Substitutions in a minibinder for a Rhizopus microsporus protein prenylyltransferase

The target is a protein prenylyltransferase from Rhizopus microsporus, possibly a single domain of it.

Target sequence: MNKRKELMISKHIHPDDEIRLLNLVFTIPKHSKSAVAWYHRQWIVTNYDCVQVQNEMKLCEMTCCFYKRNYYSWSYRFWILSRHQQEHTLVEKEYRTMLSWCELNISDYSGFHYLEQVMNLMNWKLCLKDQHMKWLNNLTIKFPGHESIWCHRRYCSNLYYTKDYCISQHQFVWDILNDKYMEQALEMTRLDEQRQFALKFGLWLSILEKRRCHDQYASLIDSKLIYMYRKTTPDSTLLDRQG

Starting binder sequence: MSYIEYLKRNAGFPFEAALDIVLDILIPLGLRKDMLDRALEVAEEIEEYLKEGDYESAEEVIEDFIEEIKESR

All structures and effects described here come from computation, and none was measured in an experiment.

The first variant substitutes L19->P in the binder's second helix, and the predicted loss is large. L19 rests against the target's W204 and I207, whereas with proline the binder cannot be placed reliably at all. Proline lacks a backbone NH and disrupts helices, so it probably costs both a hydrophobic contact and the local helix geometry. The starting sequence remains the working design.

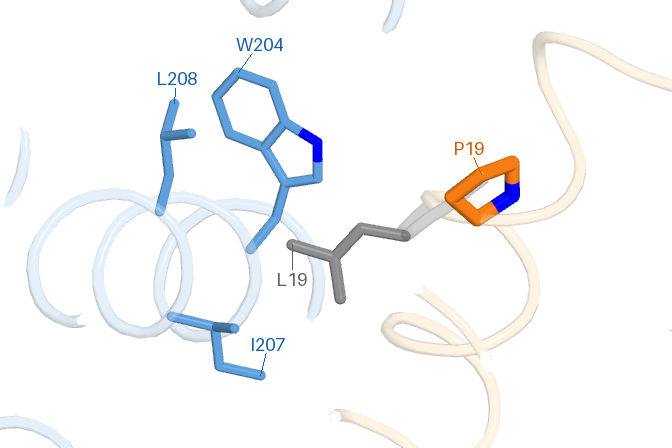
L19->P, laid onto the earlier pose near target W204, I207 and L208, with the old side chain gray, the new one orange and target residues blue. Only one of the repeated predictions is pictured each time, with dashes for its possible hydrogen bonds; the discussion ignores those that don't recur across predictions.

With D24->E and L31->M together, predicted affinity decreases. Glutamate at 24, in the second helix, keeps the aspartate's salt bridge to target K200 and its proximity to the like-charged E147. In the following loop, methionine at 31 lies against target Y229 instead of L203, and binder L36 picks up target I207. Leaving L203 may be costly, but the two effects cannot be separated. Neither substitution is kept.

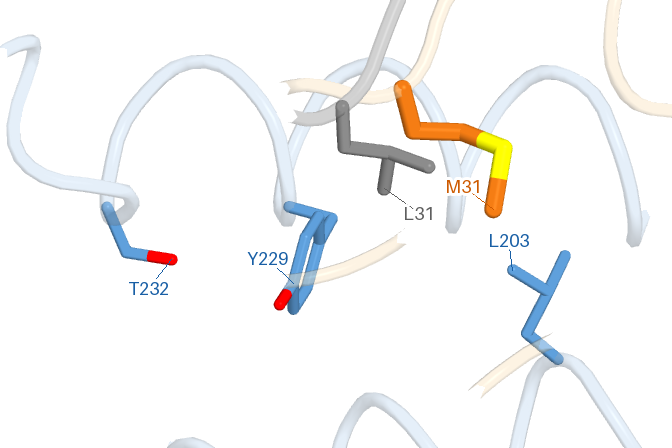
L31->M beside target L203, Y229 and T232.

E16->S, in the second helix, leaves predicted affinity about the same. Glutamate lies against target N158, W204 and L208 and forms a salt bridge with R212. Serine gives up L208 and R212, but retains the packing and backbone hydrogen bond with W204 and adds a hydrogen bond to N158. The salt bridge therefore seems replaceable. The working design keeps E16.

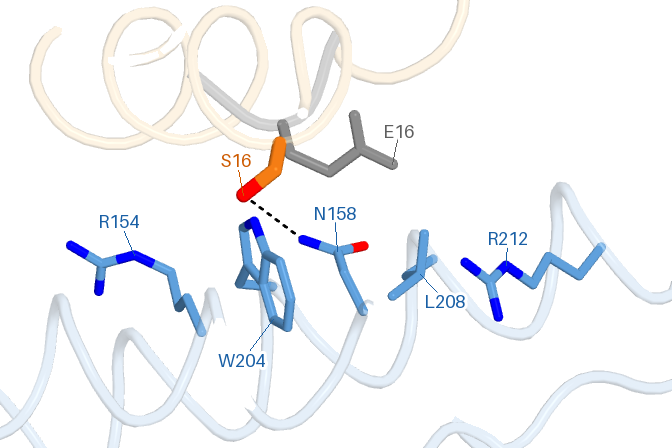
E16->S among target R154, N158, W204, L208 and R212.

The modelled interface deteriorates with D24->N. Asparagine is close to aspartate in size but neutral, so it removes the like-charge pairing with target E147 and reduces the salt bridge with K200 to a hydrogen bond. The attraction to K200 apparently outweighs the repulsion from E147, and D24 stays.

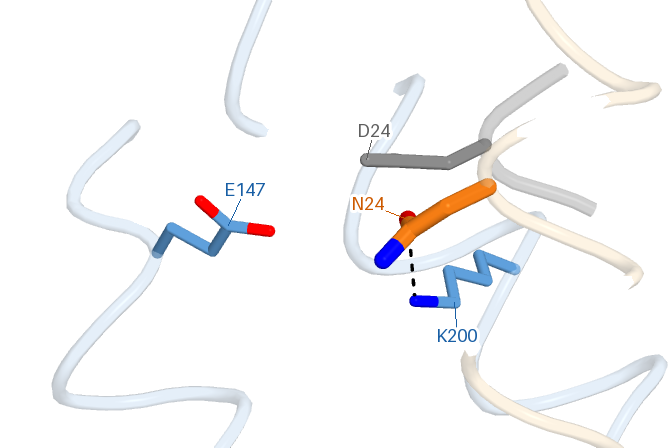
D24->N with target E147 and K200.

R32->K, in the loop after the second helix, gives a predicted loss. The arginine has no lasting contact with the target. Lysine grazes target R230, and binder L31 gains a backbone hydrogen bond to that residue. These contacts do not account for the loss, and the substitution is dropped.

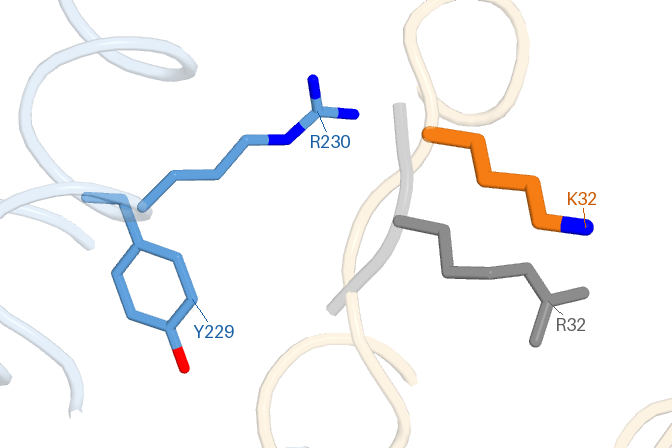
R32->K near target Y229 and R230.

For F15->E, predicted affinity is far lower. Early in the second helix, the phenylalanine ring lies against target L208 and R211, and without it the model finds no dependable binding arrangement. Although glutamate could in principle pair with R211, the site seems to need a broad nonpolar surface against the leucine and the arginine's carbon chain. F15 is retained.

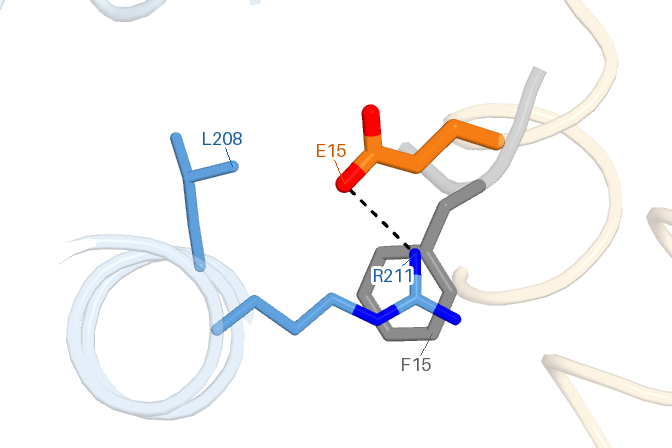
F15->E beside target L208 and R211.

Substituting L36->S in the third helix makes no appreciable difference to the modelled interface. Leucine contacts target L203, while serine touches I207 and hydrogen bonds to K210 and D222. With both polar and nonpolar partners in reach, one kind of interaction may compensate for the other. The working design is unchanged.

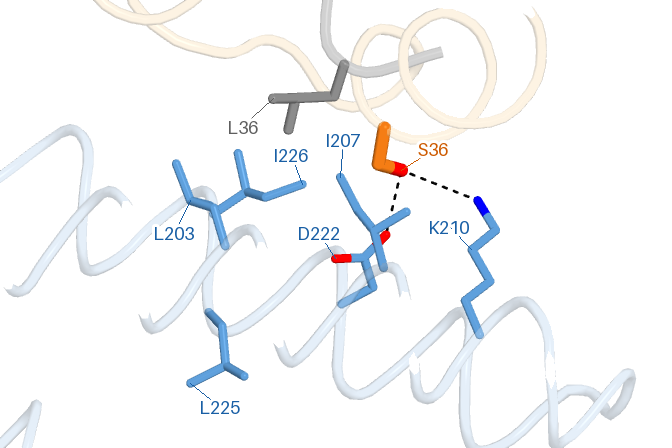
L36->S with target L203, I207, K210, D222, L225 and I226.

L19->K brings a large predicted loss. Lysine still reaches target W204 and I207, but the binder shifts. Its M1, R9 and F13 lose target Y109, H113 and N158, respectively, while E16 gains hydrogen bonds to N158 and W204, and L36 meets K210. A charged group is probably hard to accommodate on this hydrophobic patch. Together with the proline result, this suggests that position 19 needs a nonpolar, helix-compatible residue, and leucine stays.

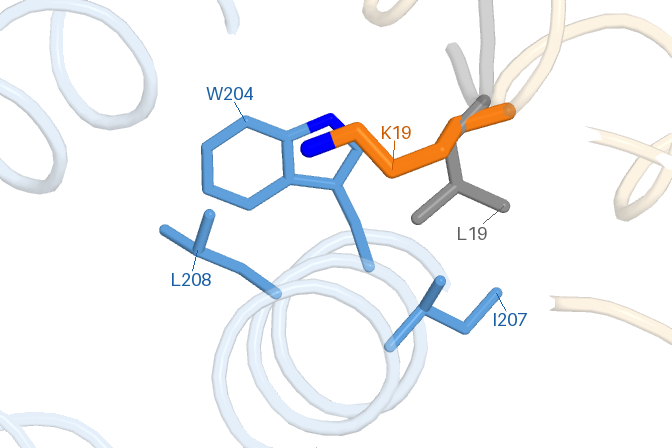
L19->K against target W204, I207 and L208.

Predicted affinity decreases with Y6->M in the first helix. Tyrosine only brushes target R154, and methionine makes no persistent contact. So light a touch is an incomplete explanation, though the ring may also help position the first helix. The substitution is not carried forward.

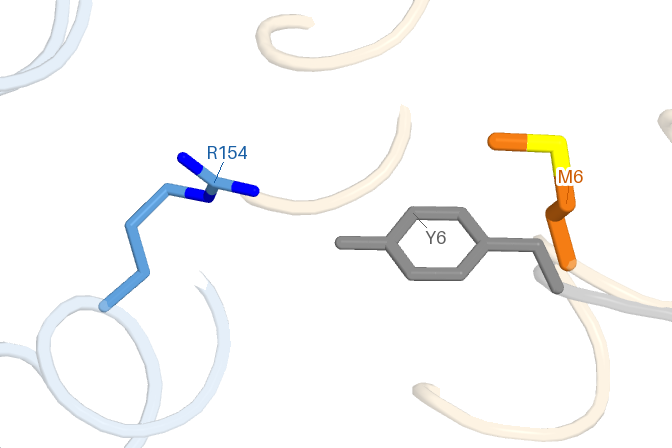
Y6->M near target R154.

Combining R32->Q with E44->Q results in a predicted loss. Glutamine at 32 grazes target R230, where arginine had no steady partner. Position 44, in the third helix, is at the margin of target R211 with either side chain. Removing a negative charge near R211 could matter, but the contacts change too little to assign a cause. Both original residues stay.

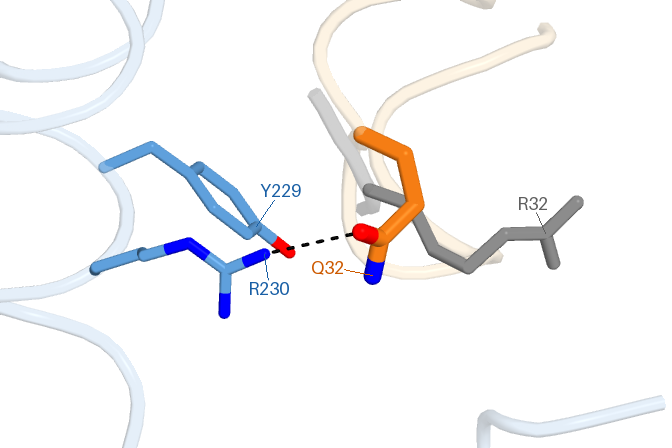
R32->Q near target Y229 and R230.

With D20->E in the second helix, the modelled interface improves. Aspartate already forms salt bridges with target R154 and K200. Glutamate keeps both and packs along K200 as well as R154, though it loses a backbone hydrogen bond to K200 and comes near the negative E147. Binder Y6 now hydrogen bonds to R154, and L19 reaches target L208. The extra methylene plausibly lets the acid fit its partners while its neighbors settle more closely. This variant becomes the working design.

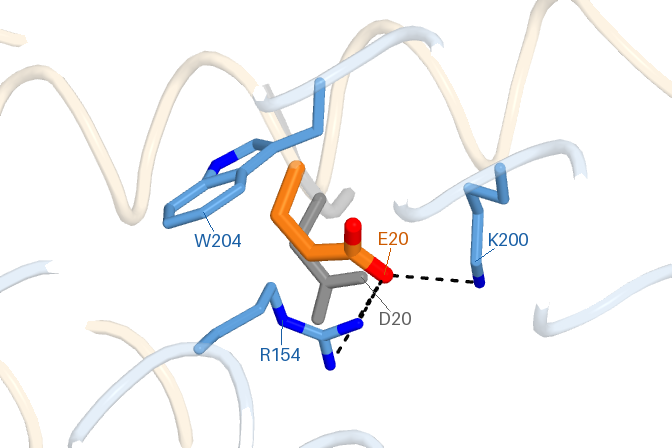
D20->E with target R154, K200 and W204.

When R32->N and E44->S are made together, predicted affinity is lower. In the current working design, R32 lies against target D240, whereas the shorter asparagine only skims I226 and R230. Serine at 44, like glutamate, has marginal contact with target R211. Binder L36 gains target L203 and I226, L40 gains R211, and D24 moves clear of E147, but these changes bring no net benefit. Losing D240 or the charge at 44 could be responsible, and the pair is discarded.

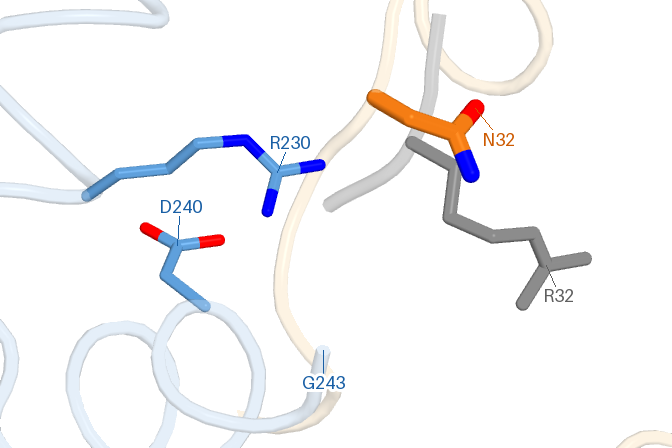
R32->N with target R230, D240 and G243.

I27->M, late in the second helix, yields a predicted gain. Isoleucine contacts target K200 and Y229. Methionine keeps both, extends to L199 and adds a backbone hydrogen bond to Y229. Its longer, unbranched side chain probably follows this surface more easily than beta-branched isoleucine does. M27 joins E20 in the working design.

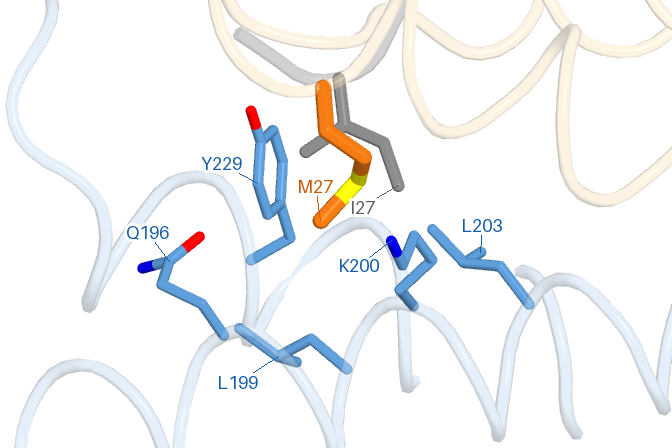
I27->M among target Q196, L199, K200, L203 and Y229.

The modelled interface deteriorates sharply with Y6->E and F13->H. Y6 by now packs against target C151 and hydrogen bonds to R154, and glutamate maintains neither contact. Histidine at 13, in the loop before the second helix, still meets target N158. The binder shifts, separating its M1 from Y109, L19 from L208 and L23 from I207. Losing the tyrosine is a plausible cause, given the earlier methionine result, but the histidine may contribute. Neither is adopted.

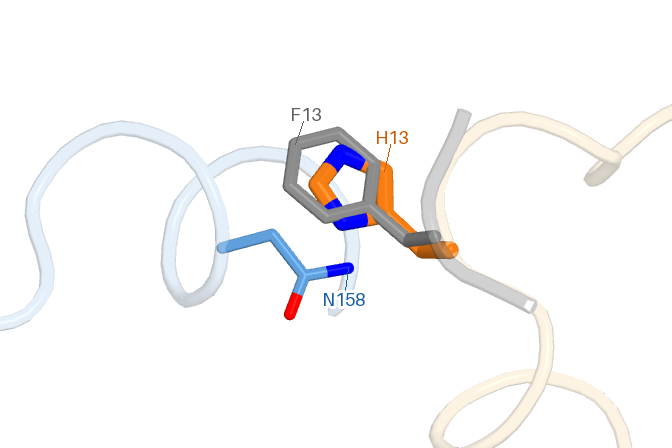
F13->H beside target N158.

L19->I paired with L36->F lowers predicted affinity. Isoleucine holds target W204 and I207 but misses L208. Phenylalanine at 36 exchanges target I226 for L203, I207 and L225, and binder E44 loses a salt bridge that it makes with target R211 in the working design. The poorer reach at 19 or the extra bulk at 36 could be at fault; a broader set of contacts at one position does not guarantee a better overall fit. Both leucines remain.

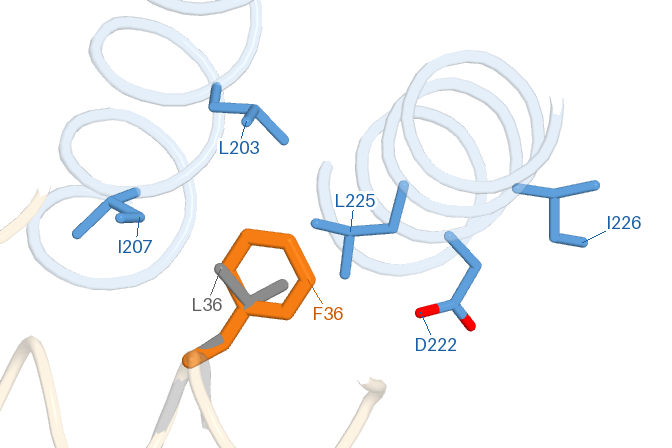
L36->F with target L203, I207, D222, L225 and I226.

The substitution E20->D, which restores the starting residue, produces a predicted loss. Aspartate keeps the salt bridges to target R154 and K200 and avoids E147, but it no longer packs along K200, and binder Y6 loses its hydrogen bond to R154. This mirrors the forward substitution and supports the inference that length matters here as well as charge. The working design keeps E20.

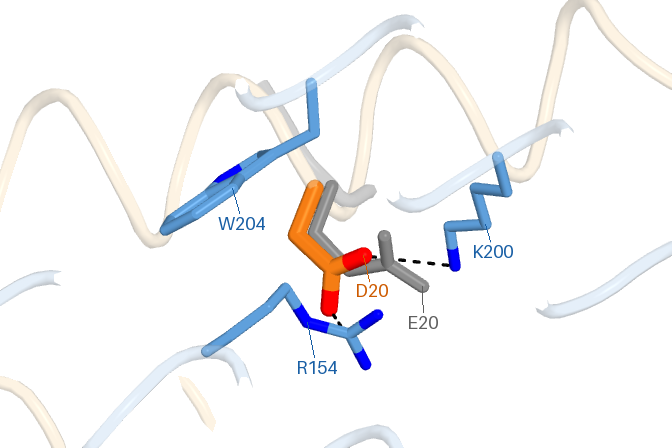
E20->D with target R154, K200 and W204.

With V22->A and L40->Y, predicted affinity increases. Position 22, in the second helix, has no steady target contact as either valine or alanine. In the third helix, L40 only grazes target I207 and R211, while tyrosine packs against both and hydrogen bonds to R211. A ring with a polar tip suits that mixed surface and is the more visible explanation, although an indirect contribution from alanine cannot be excluded. Both are carried forward.

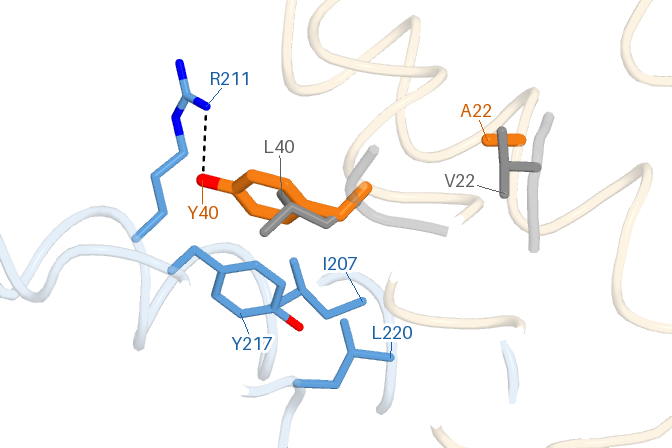
L40->Y and V22->A, with target I207, R211, Y217 and L220.

This last working design is the best overall. It carries D20->E, V22->A, I27->M and L40->Y, its interface is modelled with confidence, and its predicted affinity is much higher than that of the starting design.

Final binder sequence: MSYIEYLKRNAGFPFEAALEIALDILMPLGLRKDMLDRAYEVAEEIEEYLKEGDYESAEEVIEDFIEEIKESR

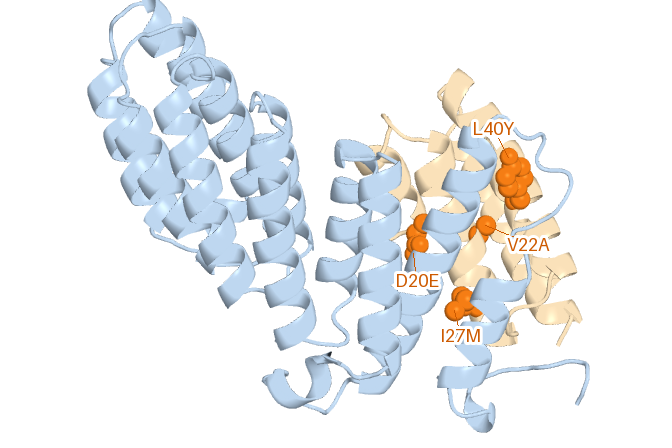
The final complex, with the target pale blue, the binder pale orange and the side chains that differ from the start as orange spheres.

The predictions favor a binder whose second helix lays nonpolar side chains over target W204, I207 and L208. Binder F15 and L19 appear central, and the untested L23 lies on the same surface. Beside this patch, target R154 and K200 favor acids despite the nearby E147: glutamate at binder position 20 and aspartate at 24. Tyrosine is favored at 6, where it meets target C151 and R154. Methionine is favored at 27, although of its target partners only K200 persists in the final model.

Around target R211, the best design combines F15 and Y40 with salt bridges from E44 and E47, though none of the third-helix residues there was tested alone. Binder positions 16 and 36 each tolerate serine, while R32 is worth keeping for reasons the contacts leave unclear. The predictions argue against charge at 15 or 19, proline at 19, shortening the acid at 20, neutralizing the one at 24 and giving up the tyrosine at 6.